# Mutating an antibody Fv against an Endozoicomonas globin

The antibody covers a mostly helical surface of a globin from Endozoicomonas. Two stretches of the globin, one near its N-terminus and one nearer mid-chain, present aromatic and aliphatic side chains bordered by polar and charged ones.

Target: METEYTPIFNDSFQRCTGDPDFLDRFYRIFLSSSEEVKAKFSHTDMQLQKKIMLKSLAYMVHANINPASIHKTAINHDKHHLNIAPHFYELWLDSMIQAVEQTDPCFNEKVAQAWRETLQPGINHMIKQYHAS

Starting Fv: VH: QVQLQESGPGLVKPSETLSLTCSISGVSMSGYFWSWIRQSPGKGLEWIGYISYQGFRIYNPSLKSRLTISVDTSKNQFSLKITSVTAADTAVYYCASLDGDSLSYFDYWGQGTPVTVSS VL: EIVLTQSPATLSVSPGGRASLSCRASQSVDDDLSWYQQKPGQAPRLVIYGASNRATDISPRFSGSRSGTDFNLTISRMQSGDFAVYFCQQGDDLPYTFGQGTKLEIK

Predicted structure:
């Protein structure tokens, strides 16, 4: 997907992932968004989970081009594995954008839209796998 | 018939910028992520970073502050710059394709280009 | 970052023999471990990916296996072209890392 959002997302991604607190902010927001979310992570090694999230973001960015890049993750989150229902992805995306807002000194509505547009195809693939499972 | 070929100066002075280009033929850039890897006697094989054809990039943290990887799809090329080089940057530099499905292994490699950092 | 430790550093095998090379990861890398062959003056060449899948045009004499964080590359009926340095590489976590290599030489 080559749009006006592509360079905006790429630059924001570099600014955010360059801040060591970015994923801590994301998880603080995400775990606070729902008691059900909080429960799913109650026994999780959060240092490992932050490493997994960075690679998962890379796969989601690539999913615009090749949905196969996110497919292993989508199976792991479907009804037969982690059972991550579609409404969790709305909470996840909203939490991610709030973390970008708290991290990116260049944040504005166009940056927020760039993150939504870039991550939505990967989210759509995750939801599609959930319903097919 | 997939070919990757590195090009650039083989000798760079300390504190200057190392600059390399990889030319790709026989495969679409959109099918892969594109990576730089270097090899030295002291540190062996070291992954530098990768870039997608759309410009999404991830760098090895050990080099991130000095590193730029760029892509030019009109020329079917991607490039590497490392600023403020020292003798520790002396290595054979390879470009390679990172599998686009798994992002876990390197399919195609260039033949490598030696770069020496020397005053 | 994940450390890959290869053993032995050097392995001597007679032509026609069998080689077994070990790679141990410092933490789980799932099946995201690959093996590369490198001859003097050449780039590495992919041999095994996903712990056990042979790359394109790789002889069935090569096989890979996993037991937890321990990975093995086995080469049966060694031929002259198989004597090289072999590296493992993990692709599970960033930064990607390589083992230090095992030199496979003629006995």
């Amino acid at each position: 997907m080559e749009t006006e959002y592509t360079p905006i997302f790429n630059d924001s991604f570099q600014r955010c992932t360059g801040d060591p607190d970015f994923l801590d902010r994301f998880y603080r927001i995400f775990l606070s968004s729902s008691e059900e979310v909080k429960a799913k992570f109650s026994h999780t090694d959060m240092q490992l989970q932050k490493k997994i999230m960075l690679k998962s973001l890379a796969y989601m960015v690539h999913a615009n081009i090749n949905p196969a890049s996110i497919h292993k993750t989508a199976i792991n989150h479907d009804k037969h594995h982690l059972n991550i229902a579609p409404h969790f992805y709305e909470l996840w995306l909203d939490s991610m954008i709030q973390a970008v807002e708290q991290t990116d000194p260049c944040f504005n509505e166009k940056v927020a839209q760039a993150w939504r547009e870039t991550l939505q195809p990967g989210i759509n693939h995750m939801i599609k796998q959930y319903h097919a499972s | 018939q997939v070919q990757l070929q590195e090009s650039g100066p083989g000798l760079v002075k300390p504190s200057e910028t190392l600059s390399l280009t990889c030319s790709i033929s026989g495969v679409s850039m959109s099918g892969y992520f594109w990576s730089w890897i270097r090899q030295s006697p002291g540190k062996g094989l070291e992954w530098i970073g990768y870039i997608s054809y759309q410009g999404f990039r991830i760098y090895n943290p050990s080099l991130k502050s000095r590193l730029t990887i760029s892509v030019d799809t009109s020329k079917n090329q991607f490039s590497l710059k490392i600023t403020s080089v020292t003798a520790a940057d002396t290595a054979v530099y390879y470009c390679a394709s990172l599998d686009g499905d798994s992002l876990s292994y390197f399919d195609y490699w260039g033949q490598g280009t030696p770069v020496t950092v020397s005053s | 970052e994940i450390v890959l430790t290869q053993s032995p550093a050097t392995l001597s095998v007679s032509p026609g023999g069998r080689a077994s090379l070990s790679c141990r990861a410092s933490q789980s890398v799932d099946d995201d471990l690959s093996w590369y062959q490198q001859k003097p003056g050449q780039a590495p060449r992919l041999v095994i990916y996903g712990a056990s899948n042979r790359a394109t045009d790789i002889s069935p004499r090569f096989s890979g296996s996993r037991s937890g964080t321990d990975f093995n590359l086995t080469i049966s009926r060694m031929q002259s072209g198989d004597f090289a340095v072999y590296f493992c590489q993990q692709g599970d976590d960033l930064p990607y890392t390589f083992g230090q290599g095992t030199k496979l030489e003629i006995k």

All structures here are computed, and every effect is evaluated at a predicted interface rather than measured. Each variant is made from the baseline, the best design so far, and compared with it. Antibody residues are marked heavy or light, and unmarked residues are the target's. Numbering is sequential along each chain and follows no antibody scheme.

## Heavy F56→Y

Against the target, the heavy F56→Y form is predicted to perform far worse than the baseline. The original phenylalanine, in CDR-H2, rests against F9, F13, A58 and V61. This nonpolar patch may not accommodate a hydroxyl, although the variant yields no reliable pose to inspect.

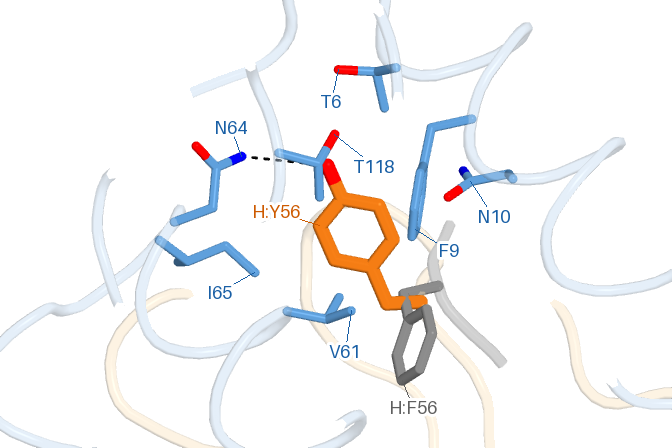
Heavy F56→Y near target F9, N10 and V61, with the old side chain gray, the new one orange and target residues blue. Dashes in these pictures mark polar contacts in a single prediction; the text counts only contacts that most of the models share.

## Heavy F56→M

Engineered into the baseline, heavy F56→M loosens predicted binding. Methionine retains F13, A58 and V61 and reaches H62, but gives up F9, suggesting that a flexible chain fills the patch less well than a ring. Light D32 gains a salt bridge to K55, while heavy R57 loses its own to D11.

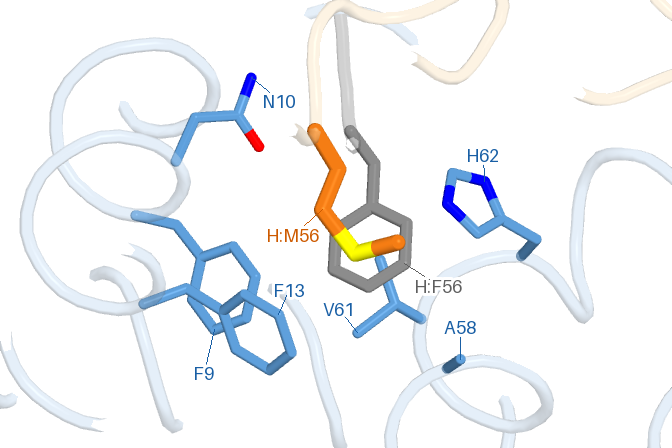
Heavy F56→M with target F9, F13, A58, V61 and H62.

## Heavy F33→R

Heavy F33→R, compared with the baseline, is predicted to reduce affinity sharply. The CDR-H1 phenylalanine lies against H62, and with arginine the complex cannot be modeled with confidence. A flexible cation is presumably a poor substitute for that flat ring.

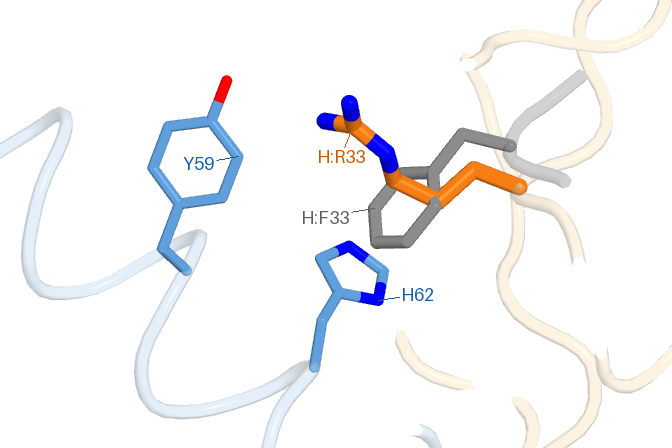
Heavy F33→R beside target Y59 and H62.

## Heavy Y50→W and G100→M

The prediction flags heavy Y50→W with G100→M as a gain in affinity. In CDR-H2, tryptophan packs against A58, which tyrosine only grazed. In CDR-H3, methionine trades glycine's backbone hydrogen bonds to H62 and N66 for packing against H62. Heavy F33 also reaches A58. Added nonpolar contact plausibly outweighs the lost bonds, though neither mutation can be credited alone. Both enter the baseline.

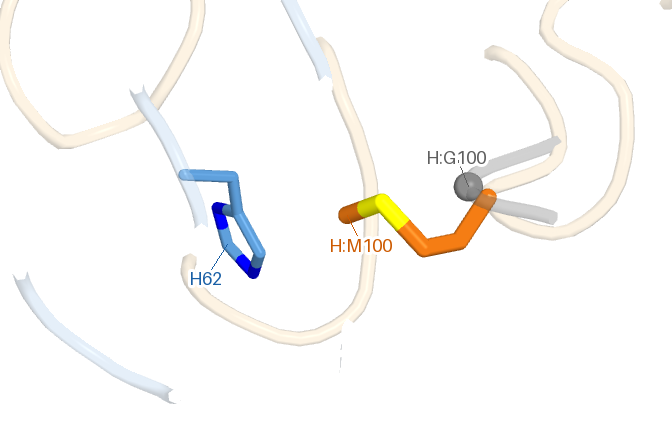
Heavy G100→M at target H62, with the old binder laid onto the new pose.

## Heavy I58→Y

What is modeled next is heavy I58→Y, and it appears to impair binding. Tyrosine keeps this CDR-H2 position's contact with F13 and adds Q14, but heavy Q54 and heavy R57 lose backbone hydrogen bonds to N10 and Q14, respectively. Although other bonds form, the larger ring may unsettle the loop.

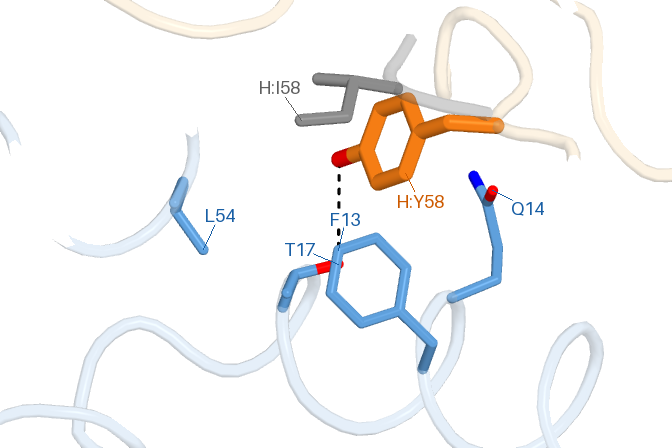
Heavy I58→Y with target F13, Q14, T17 and L54.

## Heavy G55→S and F56→R

The form carrying heavy G55→S and F56→R is predicted to perform far worse than the baseline, and finds no dependable pose. Glycine had bonded to N10 through its backbone, and phenylalanine had covered the nonpolar patch. Burying a charge there is probably costly, but serine may also contribute.

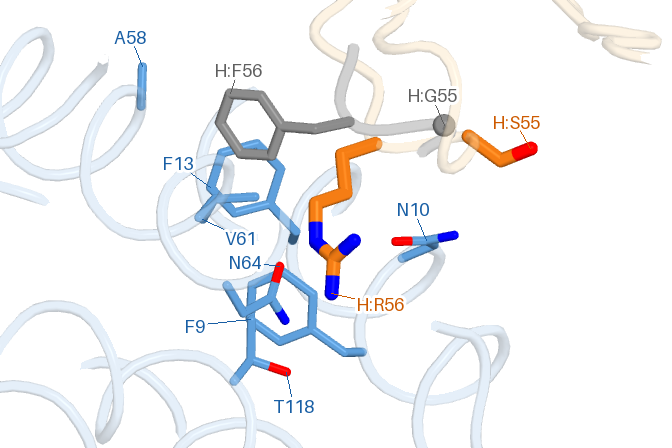
Heavy G55→S and F56→R near target F9, N10, F13 and V61.

## Heavy F33→L

Introduced into the baseline, heavy F33→L greatly loosens predicted binding, leaving no trustworthy pose. The phenylalanine now touches both A58 and H62. Since leucine fares as poorly as arginine, the position seems to need the ring's shape as well as its hydrophobicity.

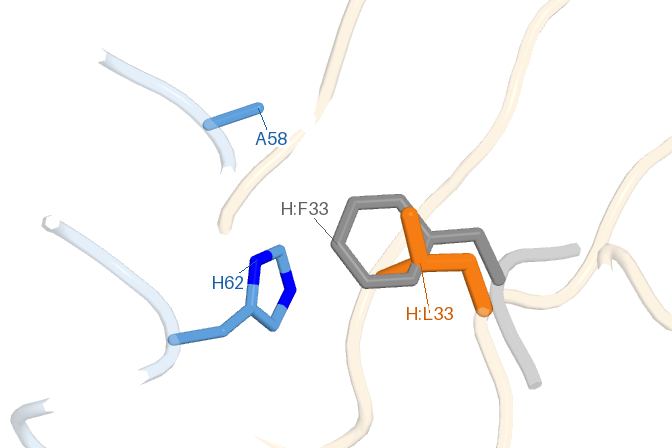
Heavy F33→L beside target A58 and H62.

## Heavy D107→R

Heavy D107→R is predicted to enhance affinity relative to the baseline. Neither side chain at this CDR-H3 position makes lasting contact with the target. Heavy M100 gains packing against Y59 as heavy D101 loses a backbone hydrogen bond to it, which does not clearly explain the gain. The mutation is carried forward.

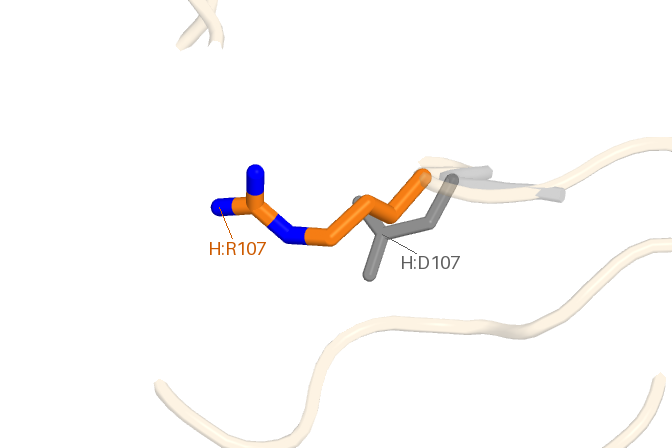
Heavy D107→R, with no target residue close enough to be drawn.

## Heavy D101→E and L103→A

For heavy D101→E with L103→A, both in CDR-H3, the prediction flags a large loss of affinity. Glutamate reaches A68, where aspartate had only brushed Y59. Alanine still touches Y59 but loses leucine's backbone hydrogen bond to it and its packing against K55. Uncovering the lysine's aliphatic stem may be costly, though the two effects cannot be separated.

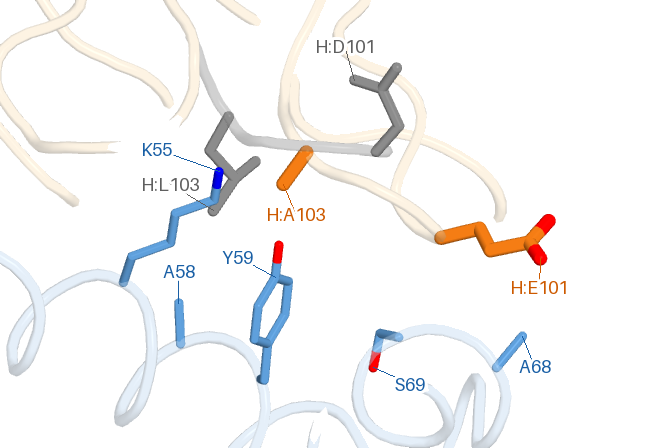
Heavy D101→E and L103→A with target K55, Y59 and A68.

## Heavy M100→L and L103→F

Modeled together, heavy M100→L and L103→F appear to impair binding severely. The new leucine keeps H62 but loses Y59. Phenylalanine packs against A58 and Y59, without the former backbone hydrogen bonds to K55 and Y59. Both mutations remain hydrophobic, so the loop probably depends on shape to position its backbone.

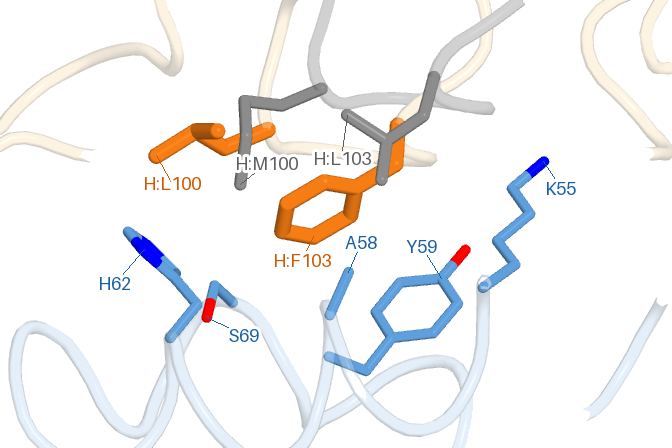
Heavy M100→L and L103→F with target K55, A58, Y59 and H62.

## Heavy W50→A and Q54→M

Against the target, the form with heavy W50→A and Q54→M is expected to perform worse than the baseline. Alanine cannot reach A58, and heavy F33 loses that contact too. Methionine keeps glutamine's contacts with N10 and I65 and adds T6 and H62. The missing tryptophan is the likelier cause, though it is not tested alone.

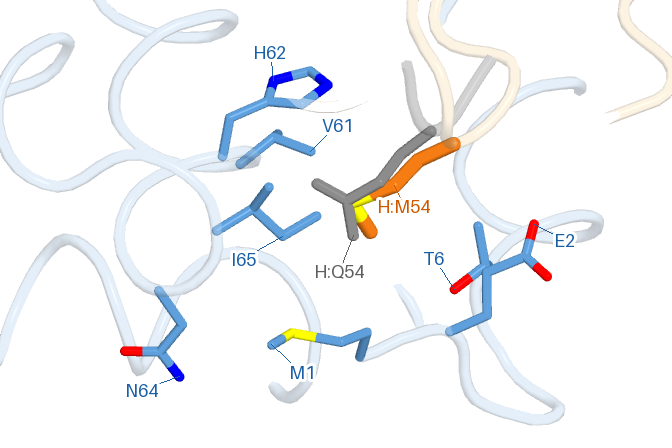
Heavy Q54→M near target T6, H62 and I65.

## Heavy Y53→F and R57→K

Built into the baseline's CDR-H2, heavy Y53→F and R57→K loosen predicted binding. Phenylalanine retains I65 and adds H62. Lysine keeps arginine's contacts with Q14 but lacks the salt bridge to D11. Arginine's longer, forked side chain may be needed to reach that carboxylate, although either mutation could be responsible.

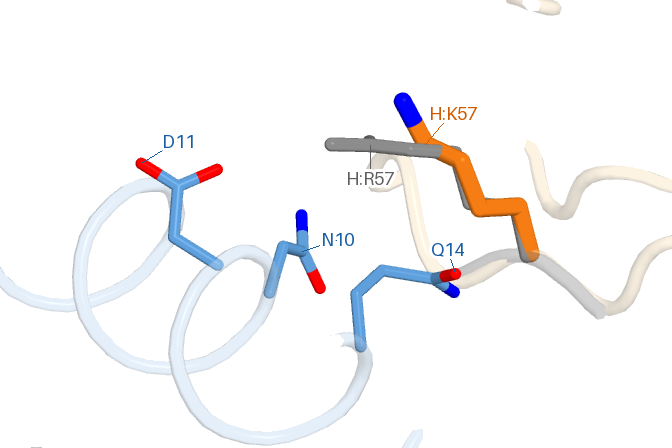
Heavy R57→K with target N10, D11 and Q14.

## Heavy M100→R

Heavy M100→R, compared with the baseline, is predicted to reduce affinity. Methionine packs against Y59 and H62 and bonds to Y59 through its backbone, whereas arginine offers only a backbone hydrogen bond to N66. These rings seem better served by an uncharged, pliable chain.

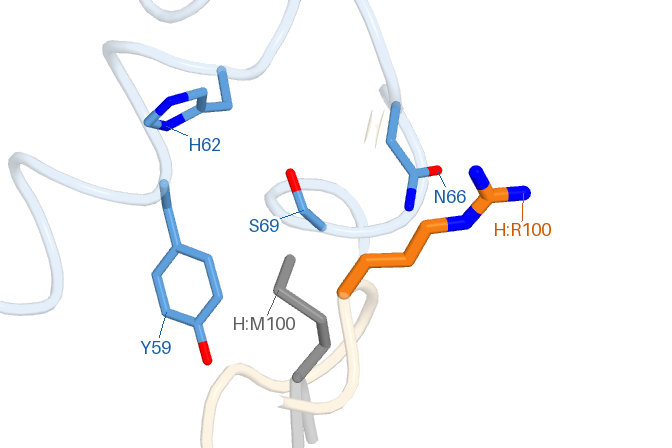
Heavy M100→R with target Y59, H62 and N66.

## Heavy S52→H

The prediction flags heavy S52→H as a gain in affinity. The baseline's serine, in CDR-H2, has no persistent target contact, while histidine both packs against H62 and hydrogen bonds to it. A polar ring plausibly suits a partner that is itself flat and polar. Heavy F56 also gains N10 and heavy I58 gains T17, though heavy S30 loses its backbone bond to H62. This variant becomes the baseline.

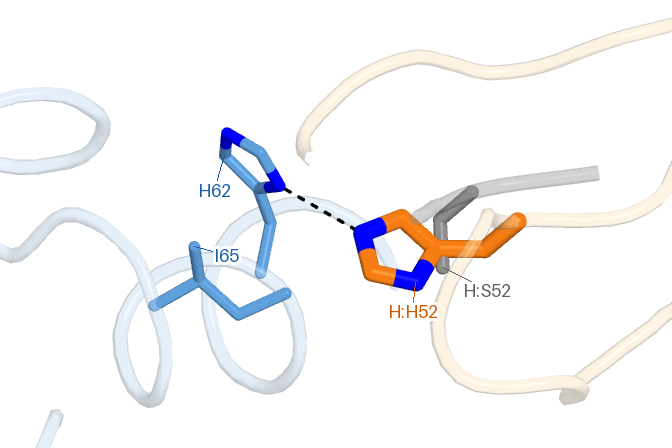
Heavy S52→H beside target H62 and I65.

## Heavy G55→F

In the model, heavy G55→F appears to impair binding. Glycine scarcely meets N10, whereas phenylalanine contacts T6, F9, V61, N64, I65 and T118. However, heavy F56 loses F9, N10 and V61, so the new ring seems to compete with its neighbor for the same surface.

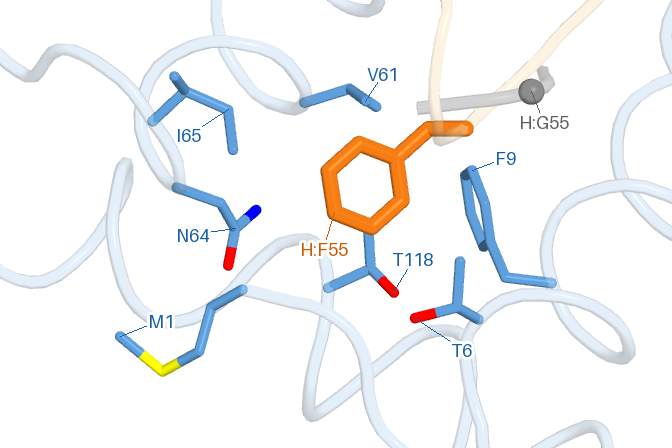
Heavy G55→F among target T6, F9, V61, N64, I65 and T118.

## Heavy I58→L

The heavy I58→L form is predicted to perform worse than the baseline. Isoleucine now spans F13, T17 and L54, and leucine misses L54. The salt bridge from light D32 to K55 also disappears. Together with the tyrosine result, this suggests that isoleucine's β-branched shape matters here.

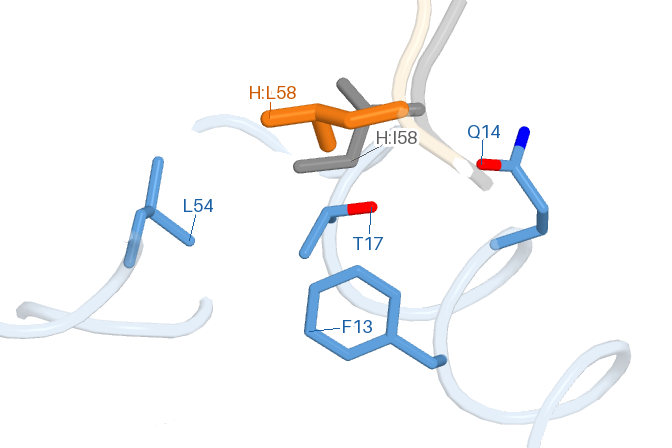
Heavy I58→L with target F13, T17 and L54.

## Heavy F56→W and Y59→I

Engineered into the baseline, heavy F56→W and Y59→I loosen predicted binding. Tryptophan keeps all of phenylalanine's contacts and adds H62, and isoleucine packs against Q14 as tyrosine did. The contacts do not explain the loss, which cannot be assigned to either mutation.

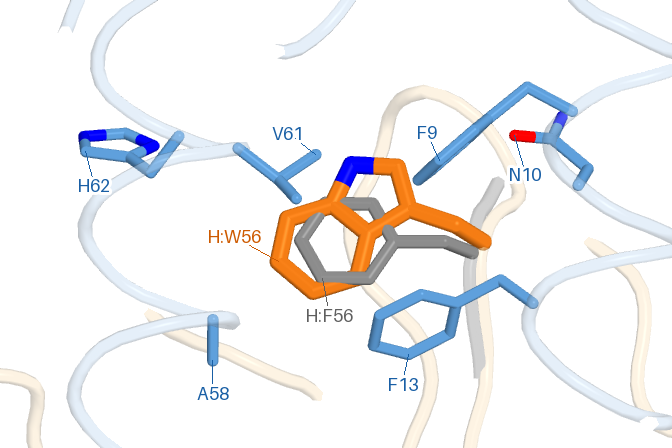
Heavy F56→W with target F9, F13, A58, V61 and H62.

## The resulting design

The best design combines heavy Y50→W, S52→H, G100→M and D107→R. It has a confidently modeled interface and is predicted to bind far better than the starting Fv.

Final Fv: VH: QVQLQESGPGLVKPSETLSLTCSISGVSMSGYFWSWIRQSPGKGLEWIGWIHYQGFRIYNPSLKSRLTISVDTSKNQFSLKITSVTAADTAVYYCASLDMDSLSYFRYWGQGTPVTVSS VL: EIVLTQSPATLSVSPGGRASLSCRASQSVDDDLSWYQQKPGQAPRLVIYGASNRATDISPRFSGSRSGTDFNLTISRMQSGDFAVYFCQQGDDLPYTFGQGTKLEIK

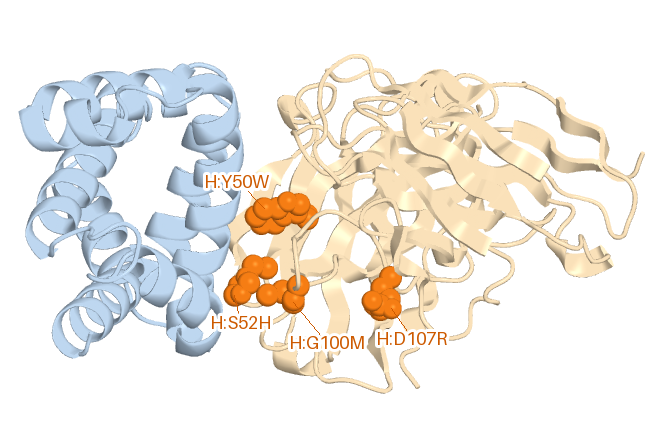
The whole final complex, with the target pale blue, the binder pale orange and side chains that differ from the start as orange spheres.

## What the target asks of a binder

The predictions favor phenylalanine at heavy 56, covering F9, F13, A58 and V61, with glycine at heavy 55 leaving it room and isoleucine at heavy 58 reaching F13, T17 and L54. Around A58 and H62 they favor phenylalanine at heavy 33, histidine at heavy 52, and the pairing of tryptophan at heavy 50 with methionine at heavy 100.

Along K55 and Y59, the favored designs keep leucine at heavy 103 and the backbone hydrogen bonds of CDR-H3. Complementary charges line the edge, with heavy R57 meeting D11, light D32 meeting K55 and light D92 meeting K51. Arginine is favored at heavy 107, for reasons the contacts leave open.

The predictions disfavor polar or charged groups on the nonpolar patch, replacing the ring at heavy 33, arginine at heavy 100, and bulk that displaces a well-seated neighbor. Even conservative mutations can cost predicted affinity, so side-chain shape deserves as much attention as chemical class.